# Substitutions in a minibinder against an anti-sigma factor antagonist

The target is an anti-sigma factor antagonist from Desulfovibrionaceae.

Target sequence: MEISFNQIDEVTVVKINSQELNHVVSHDFQRQIAPLFDEKKFNIALDMSSVDFMDSMGIGTLITLRNKLMKEKGCIAMFNITDRVKKIIDIAALHKIFELYGTEEDAVEGLKQQMLA

Starting binder sequence: PLPGETPEQTRQRLIREAQRIEEGHLILASLTRGARDKARHEGKNIDDYSALLAGALAFAEYFKNLTEALKAQ

A model of the two together, with the target as the first chain:
Amino acid sequence: MEISFNQIDEVTVVKINSQELNHVVSHDFQRQIAPLFDEKKFNIALDMSSVDFMDSMGIGTLITLRNKLMKEKGCIAMFNITDRVKKIIDIAALHKIFELYGTEEDAVEGLKQQMLA
Amino acid sequence: PLPGETPEQTRQRLIREAQRIEEGHLILASLTRGARDKARHEGKNIDDYSALLAGALAFAEYFKNLTEALKAQ
Repeated sequence: MEISFNQIDEVTVVKINSQELNHVVSHDFQRQIAPLFDEKKFNIALDMSSVDFMDSMGIGTLITLRNKLMKEKGCIAMFNITDRVKKIIDIAALHKIFELYGTEEDAVEGLKQQMLA
Repeated sequence: PLPGETPEQTRQRLIREAQRIEEGHLILASLTRGARDKARHEGKNIDDYSALLAGALAFAEYFKNLTEALKAQ
């Protein structure tokens, strides 16, 4: 799967260029994200604009990423969430553990404020 | 295997990875179970919640068993 990276100040914007985040692609996602930890980039904003579906493995993979970032005193947010993924977020109650934003600008600003707190 | 890893280093890394994935799925199961309880109280259909919960528990069990198999080598 294709993943795009863009650095905005202390925030790494990660775009998931797959319509599905599922058991087929979750291992590849984890492999492509791993170098961010070597680079000490622990503040991640996920661009979800292309993602239209997630299964339990995809969701578990995002939670695993969140837990790894939290251990490094980092943080994670999601933005540009599609309507179908919003339903999945409601079913899994992901708002309880992920910061959710409408836009990239809001996500980047929100993460910067969390880093200062 | 990563470049430069011994077989034992690879095994220990795979154990850690499996444990973290299991933890992620257990968190998903816990969140989904809570959301299902709320949906049930509100009289909503819970089929989608139950399906997601079952998937989360199945993957947690899979990675728990993988961890045990890797430790037994």

Every structure and effect described here comes from computational prediction, with nothing measured in the lab.

## Round 1: I21Y/G55S

With I21Y/G55S, predicted binding is stronger, and this variant becomes the baseline. On binder helix 1, Ile21 only grazes target Gln30, Met57 and Thr64. Tyr21 rests against all three and Thr61, and hydrogen-bonds to Gln30. On helix 2, Ser55 adds a hydrogen bond to target Ser56, while binder His25 gains one to that serine's backbone. Both new side chains seem to fill unused space with a polar tip, but their contributions cannot be separated.

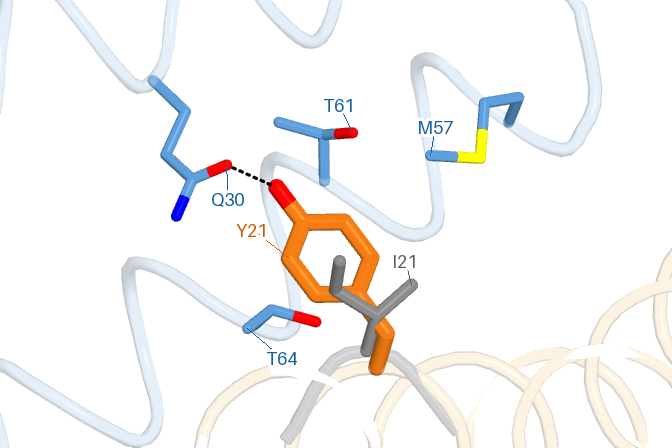
I21Y beside target Gln30, Met57, Thr61 and Thr64, with the old side chain gray, the new one orange and target residues blue. Each close-up shows one of several predicted models, with close polar atoms joined by dashes; a bond that most other predictions lack is treated as absent in the text.

## Round 2: R20E/Y21S

R20E/Y21S brings a large predicted loss, so the baseline stays. Binder Arg20 lies against the like-charged target Lys68, where glutamate might seem a better match. However, the variant cannot be placed on the target with confidence, leaving its contacts unknown. Serine is probably too short to replace Tyr21, though either substitution could be responsible.

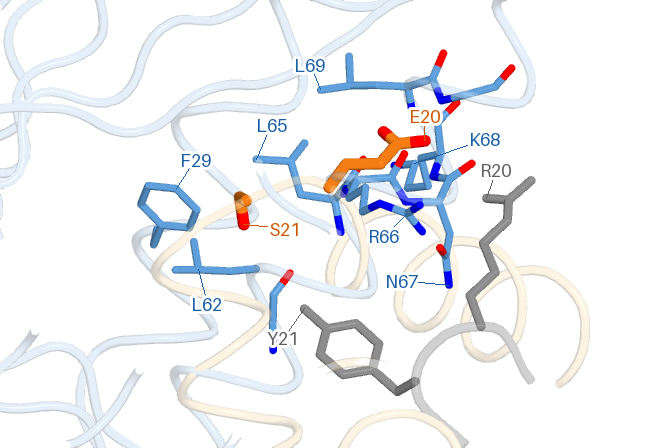
R20E/Y21S laid onto the baseline pose, near target residues including Thr61, Leu65 and Lys68.

## Round 3: S55G/F63Y

Predicted affinity is essentially unchanged by S55G/F63Y, which is not kept. Tyr63 on helix 2 retains the phenylalanine's contact with target Met57 and adds a hydrogen bond to target His27. Gly55 gives up the bond to target Ser56, and those made by binder Tyr21 and His25 also disappear. Gains and losses may cancel.

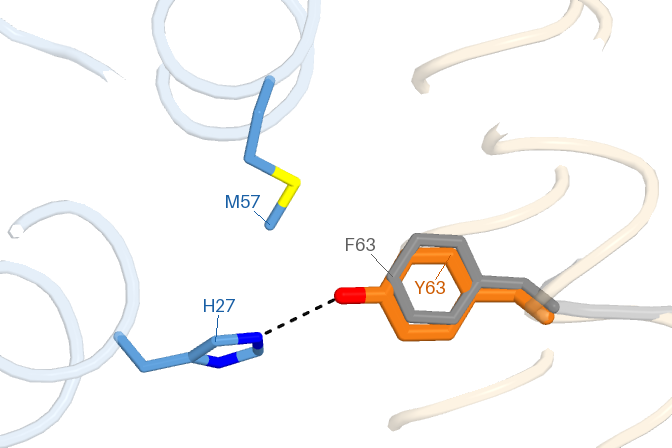
F63Y with target His27 and Met57.

## Round 4: L31E/L52F

The modelled interface deteriorates sharply with L31E/L52F, and the pair is dropped. Glu31 on helix 1 touches target Lys96 and Ile97 as leucine does, but brings a charge beside the isoleucine. On helix 2, Leu52 sits among target Ser56, Ile59, Ile91 and Ala92; phenylalanine loses Ala92 and reaches Asp55 and Ile88. Partial burial of a charge, an awkward fit for the ring, or both could explain the result.

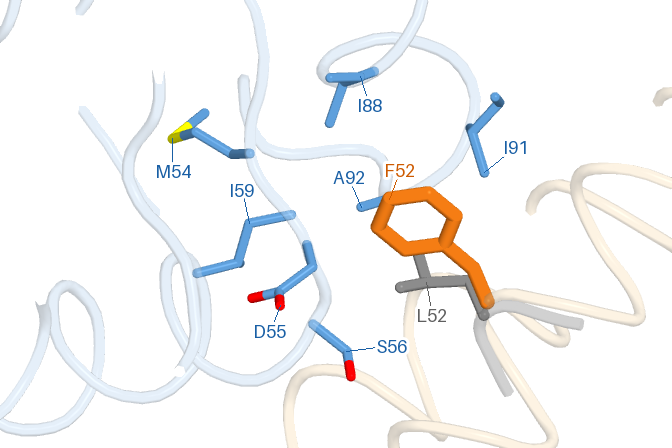
L52F among target residues including Asp55, Ile59, Ile88, Ile91 and Ala92.

## Round 5: Y21G/F63Y

Y21G/F63Y is expected to reduce affinity and is set aside. Gly21 merely brushes target Thr64, giving up tyrosine's broad contact and its hydrogen bond to Gln30. Tyr63 stays on target Met57, this time without bonding to His27. Losing the Tyr21 ring is the likelier cause, especially as glycine also tends to destabilize helices, but that change is not tested alone.

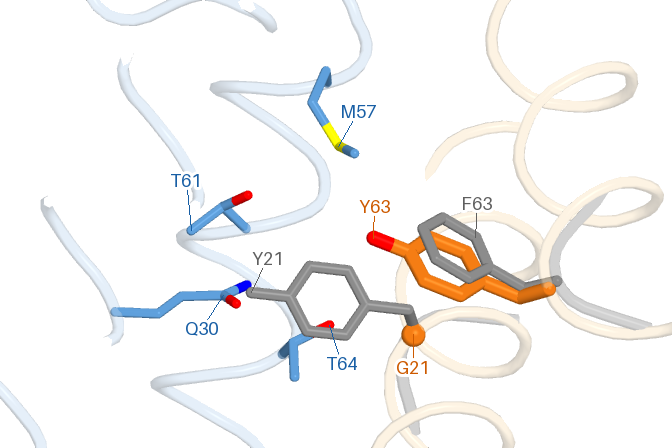
Y21G/F63Y with target Gln30, Met57, Thr61 and Thr64.

## Round 6: E17L

Predicted affinity falls with E17L, so Glu17 remains. Both side chains at this helix 1 position make only marginal contact with target Gln30, and the contacts do not explain the loss.

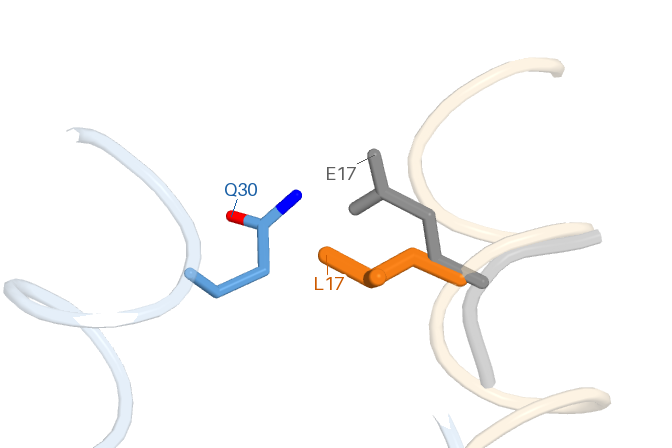
E17L near target Gln30.

## Round 7: L31A/F59L

For L31A/F59L, predicted binding is weaker, and the baseline holds. Where Leu31 leans on target Lys96 and Ile97, alanine only skims Ala92, Ala93 and Ile97, although binder Ile27 now reaches Ile97. Leu59 on helix 2 keeps the phenylalanine's contact with target Met57 and adds Ser56. Thinner packing at position 31 is a plausible cause, though F59L may contribute.

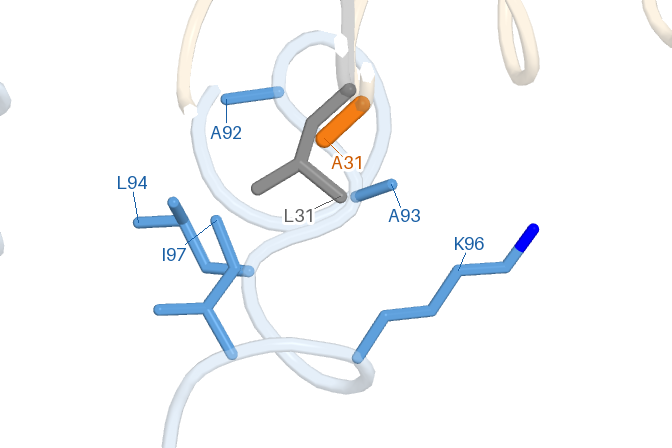
L31A with target Ala92, Ala93, Leu94, Lys96 and Ile97.

## Round 8: F59D

F59D gives a predicted gain and joins I21Y/G55S in the baseline. Phe59 simply rests on target Met57. Aspartate preserves that contact while hydrogen-bonding to target Ser56 and the Met57 backbone. Meanwhile, binder Ser55 loses its bond to Ser56, and Tyr21 its contact with Met57.

This single substitution suggests that the site rewards a compact hydrogen-bond acceptor. A carboxylate can pair with a serine hydroxyl and a backbone amide, groups that a hydrophobic side chain leaves unused.

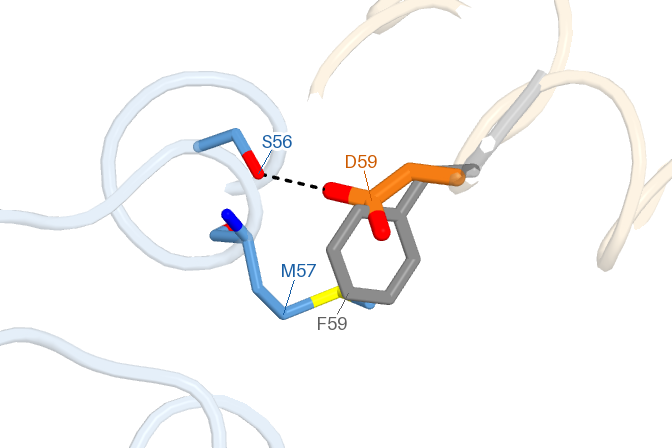
F59D with target Ser56 and Met57.

## Round 9: L31R

Predicted affinity falls steeply with L31R, and leucine is retained. Arg31 leaves target Lys96 and Ile97 to touch Ile91 and hydrogen-bond to the Ala92 backbone. The whole binder shifts: its His25 and Leu28 gain contacts, but Arg20 comes off target Lys68 and Tyr21 off Thr64. The new interactions apparently cannot make up for the way leucine seats helix 1.

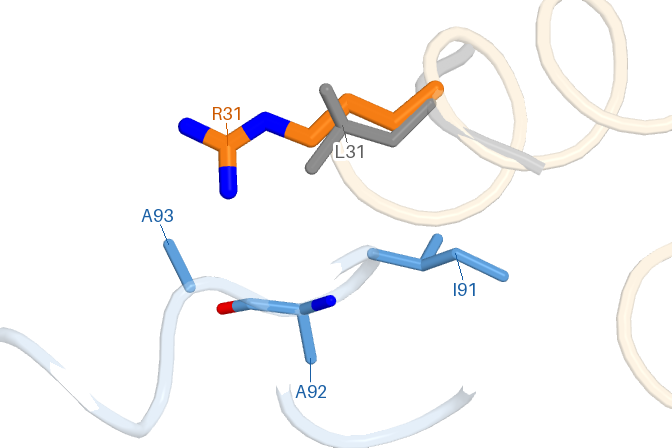
L31R near target Ile91, Ala92 and Ala93, with the baseline binder laid onto the new pose.

## Round 10: T32F/Y49V

T32F/Y49V is expected to reduce affinity greatly and is not carried forward. In the baseline, Thr32 on helix 1 lightly touches target Ile91 and Ala92, while Tyr49 on helix 2 lies against Ile91. No reliable arrangement emerges for the variant. Phenylalanine may crowd this region, or valine may be too short to cover Ile91.

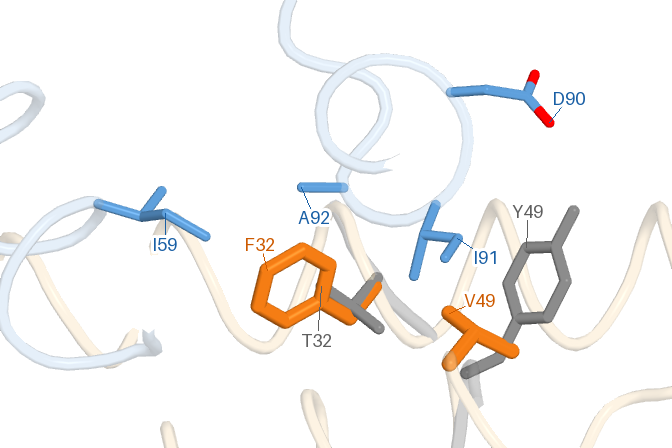
T32F/Y49V superimposed on the baseline pose, with target Ile59, Asp90, Ile91 and Ala92.

## Round 11: L31A/D48S

With L31A/D48S, predicted binding is much weaker, leaving the baseline in place. The complex is too uncertain for new contacts to be read. Asp48 on helix 2 hardly reaches target Ile91, whereas Leu31 engages Lys96 and Ile97. Shortening Leu31 is again a suspect, as in round 7, but an effect of D48S cannot be excluded.

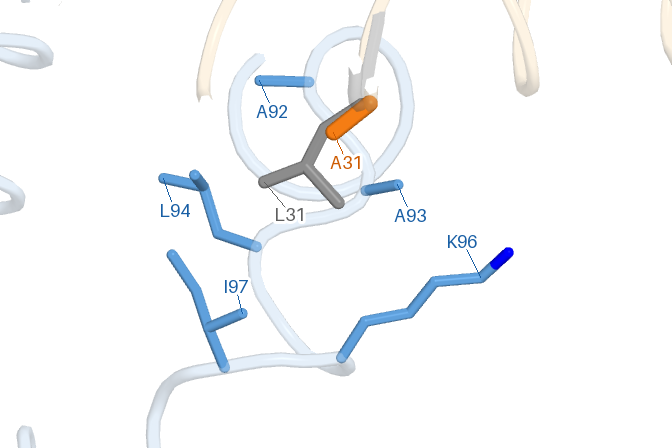
L31A laid onto the baseline pose, near target residues including Ala92, Lys96 and Ile97.

## Round 12: Y49D/A56S

A large predicted loss follows Y49D/A56S, and neither substitution is kept. Asp49 retains little of tyrosine's contact with target Ile91. Binder position 56, on helix 2, only grazes target Ser56 as either alanine or serine, yet binder His25 loses its hydrogen bond to that target residue's backbone. Replacing a ring with a short, charged group beside Ile91 probably hurts, though A56S may share the blame.

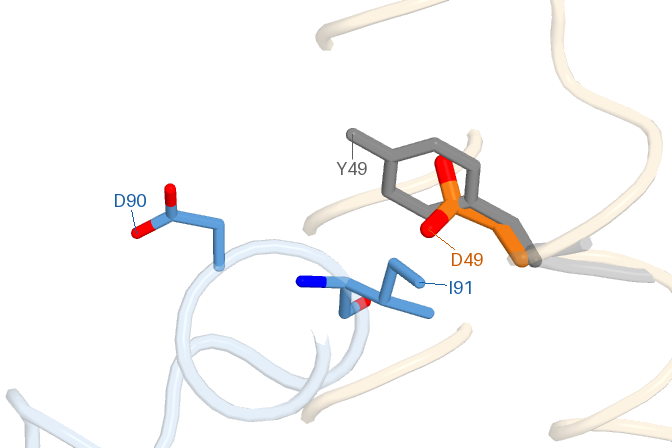
Y49D with target Asp90 and Ile91.

## Round 13: R20F

R20F leaves predicted binding about level, and the baseline keeps arginine. Phenylalanine removes the positive charge beside target Lys68 and lies against both Lys68 and Lys71. Since this seemingly better match brings no clear benefit, the repulsion may cost little, perhaps because water screens it.

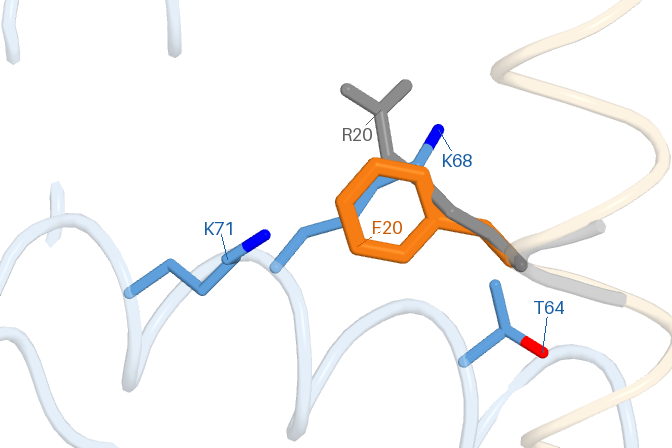
R20F with target Thr64, Lys68 and Lys71.

## Round 14: S55R/F63L

The modelled interface deteriorates with S55R/F63L, which is discarded. Arg55 makes fuller contact with target Ser56 than serine does, but Leu63 loses the ring's contact with target Met57 and finds no stable partner. Binder Asp59 also loses its bond to the Met57 backbone. Leucine may lack the reach, and arginine may draw the nearby aspartate away.

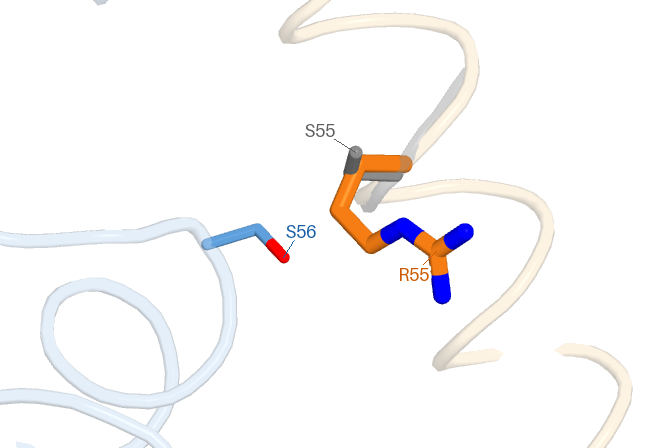
S55R beside target Ser56.

## Round 15: I27W/F63W

I27W/F63W makes predicted binding far weaker, so the baseline stands. Binder Ile27 on helix 1 normally meets target Ile63, and binder Phe63 meets target Met57. The variant has no dependable placement on the target. Tryptophan keeps both positions hydrophobic, so excess bulk at one or both is a reasonable guess.

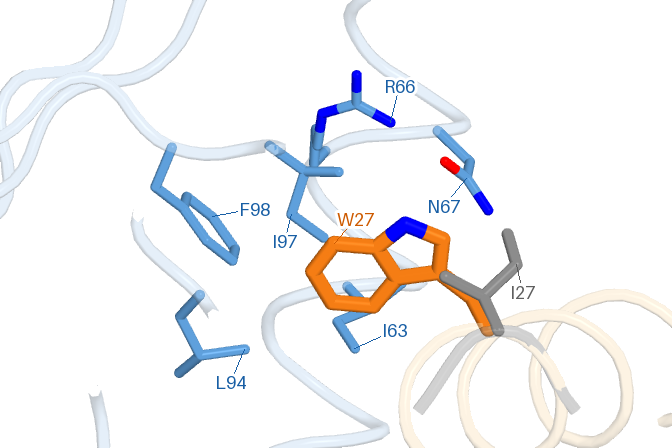
I27W overlaid on the baseline pose, near target residues including Ile63, Arg66, Asn67 and Ile97.

## Round 16: E17Y/T32F

Predicted affinity drops sharply with E17Y/T32F, and the pair is rejected. In the baseline, Glu17 has no persistent target partner and Thr32 just brushes target Ile91 and Ala92. The variant's position is again unresolved. T32F is shared with round 10, which suggests too little room for a ring, although it never appears alone.

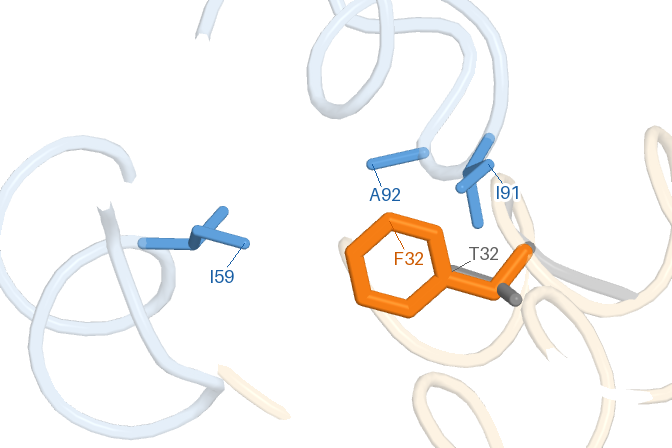
T32F laid onto the baseline pose, with target Ile59, Ile91 and Ala92.

## The best design and what the predictions favor

The best design is the round 8 baseline, I21Y/G55S/F59D. Its modelled interface is confident, and its predicted binding is much stronger than that of the starting binder.

Final sequence: PLPGETPEQTRQRLIREAQRYEEGHLILASLTRGARDKARHEGKNIDDYSALLASALADAEYFKNLTEALKAQ

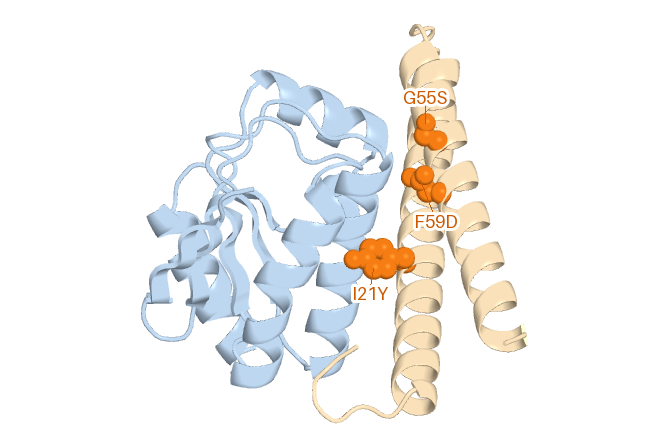
The whole final complex, with the target pale blue, the binder pale orange and the I21Y/G55S/F59D side chains as orange spheres.

The predictions favor well-placed hydrogen-bonding groups around target Gln30, Ser56 and Met57. Binder position 21 suits tyrosine, which covers target Thr61 and Thr64 while bonding to Gln30. Position 59 suits aspartate, the only substitution to give a predicted gain by itself. Binder His25 bonds to the target Ser56 backbone, and an aromatic ring at position 63, phenylalanine or possibly tyrosine, covers Met57. Ser55 is retained, but its value once Asp59 is present is unclear.

Elsewhere, the predictions favor hydrophobic side chains of the existing size. Binder Ile27 and Leu28 cover target Ile63, Leu31 meets Lys96 and Ile97, Tyr49 covers Ile91, and Leu52 spans Ile59, Ile91 and Ala92. Leu31 has the most direct support, since every variant replacing it shows a predicted loss; Leu28 is never varied. Position 20 accepts either arginine or phenylalanine.

The predictions disfavor arginine at binder position 31 and leucine at 17. Less certainly, because the evidence comes from paired substitutions, they argue against shrinking residues 21, 31, 49 or 63, placing an acid at 31 or 49, and adding bulky rings at 27, 32 or 52.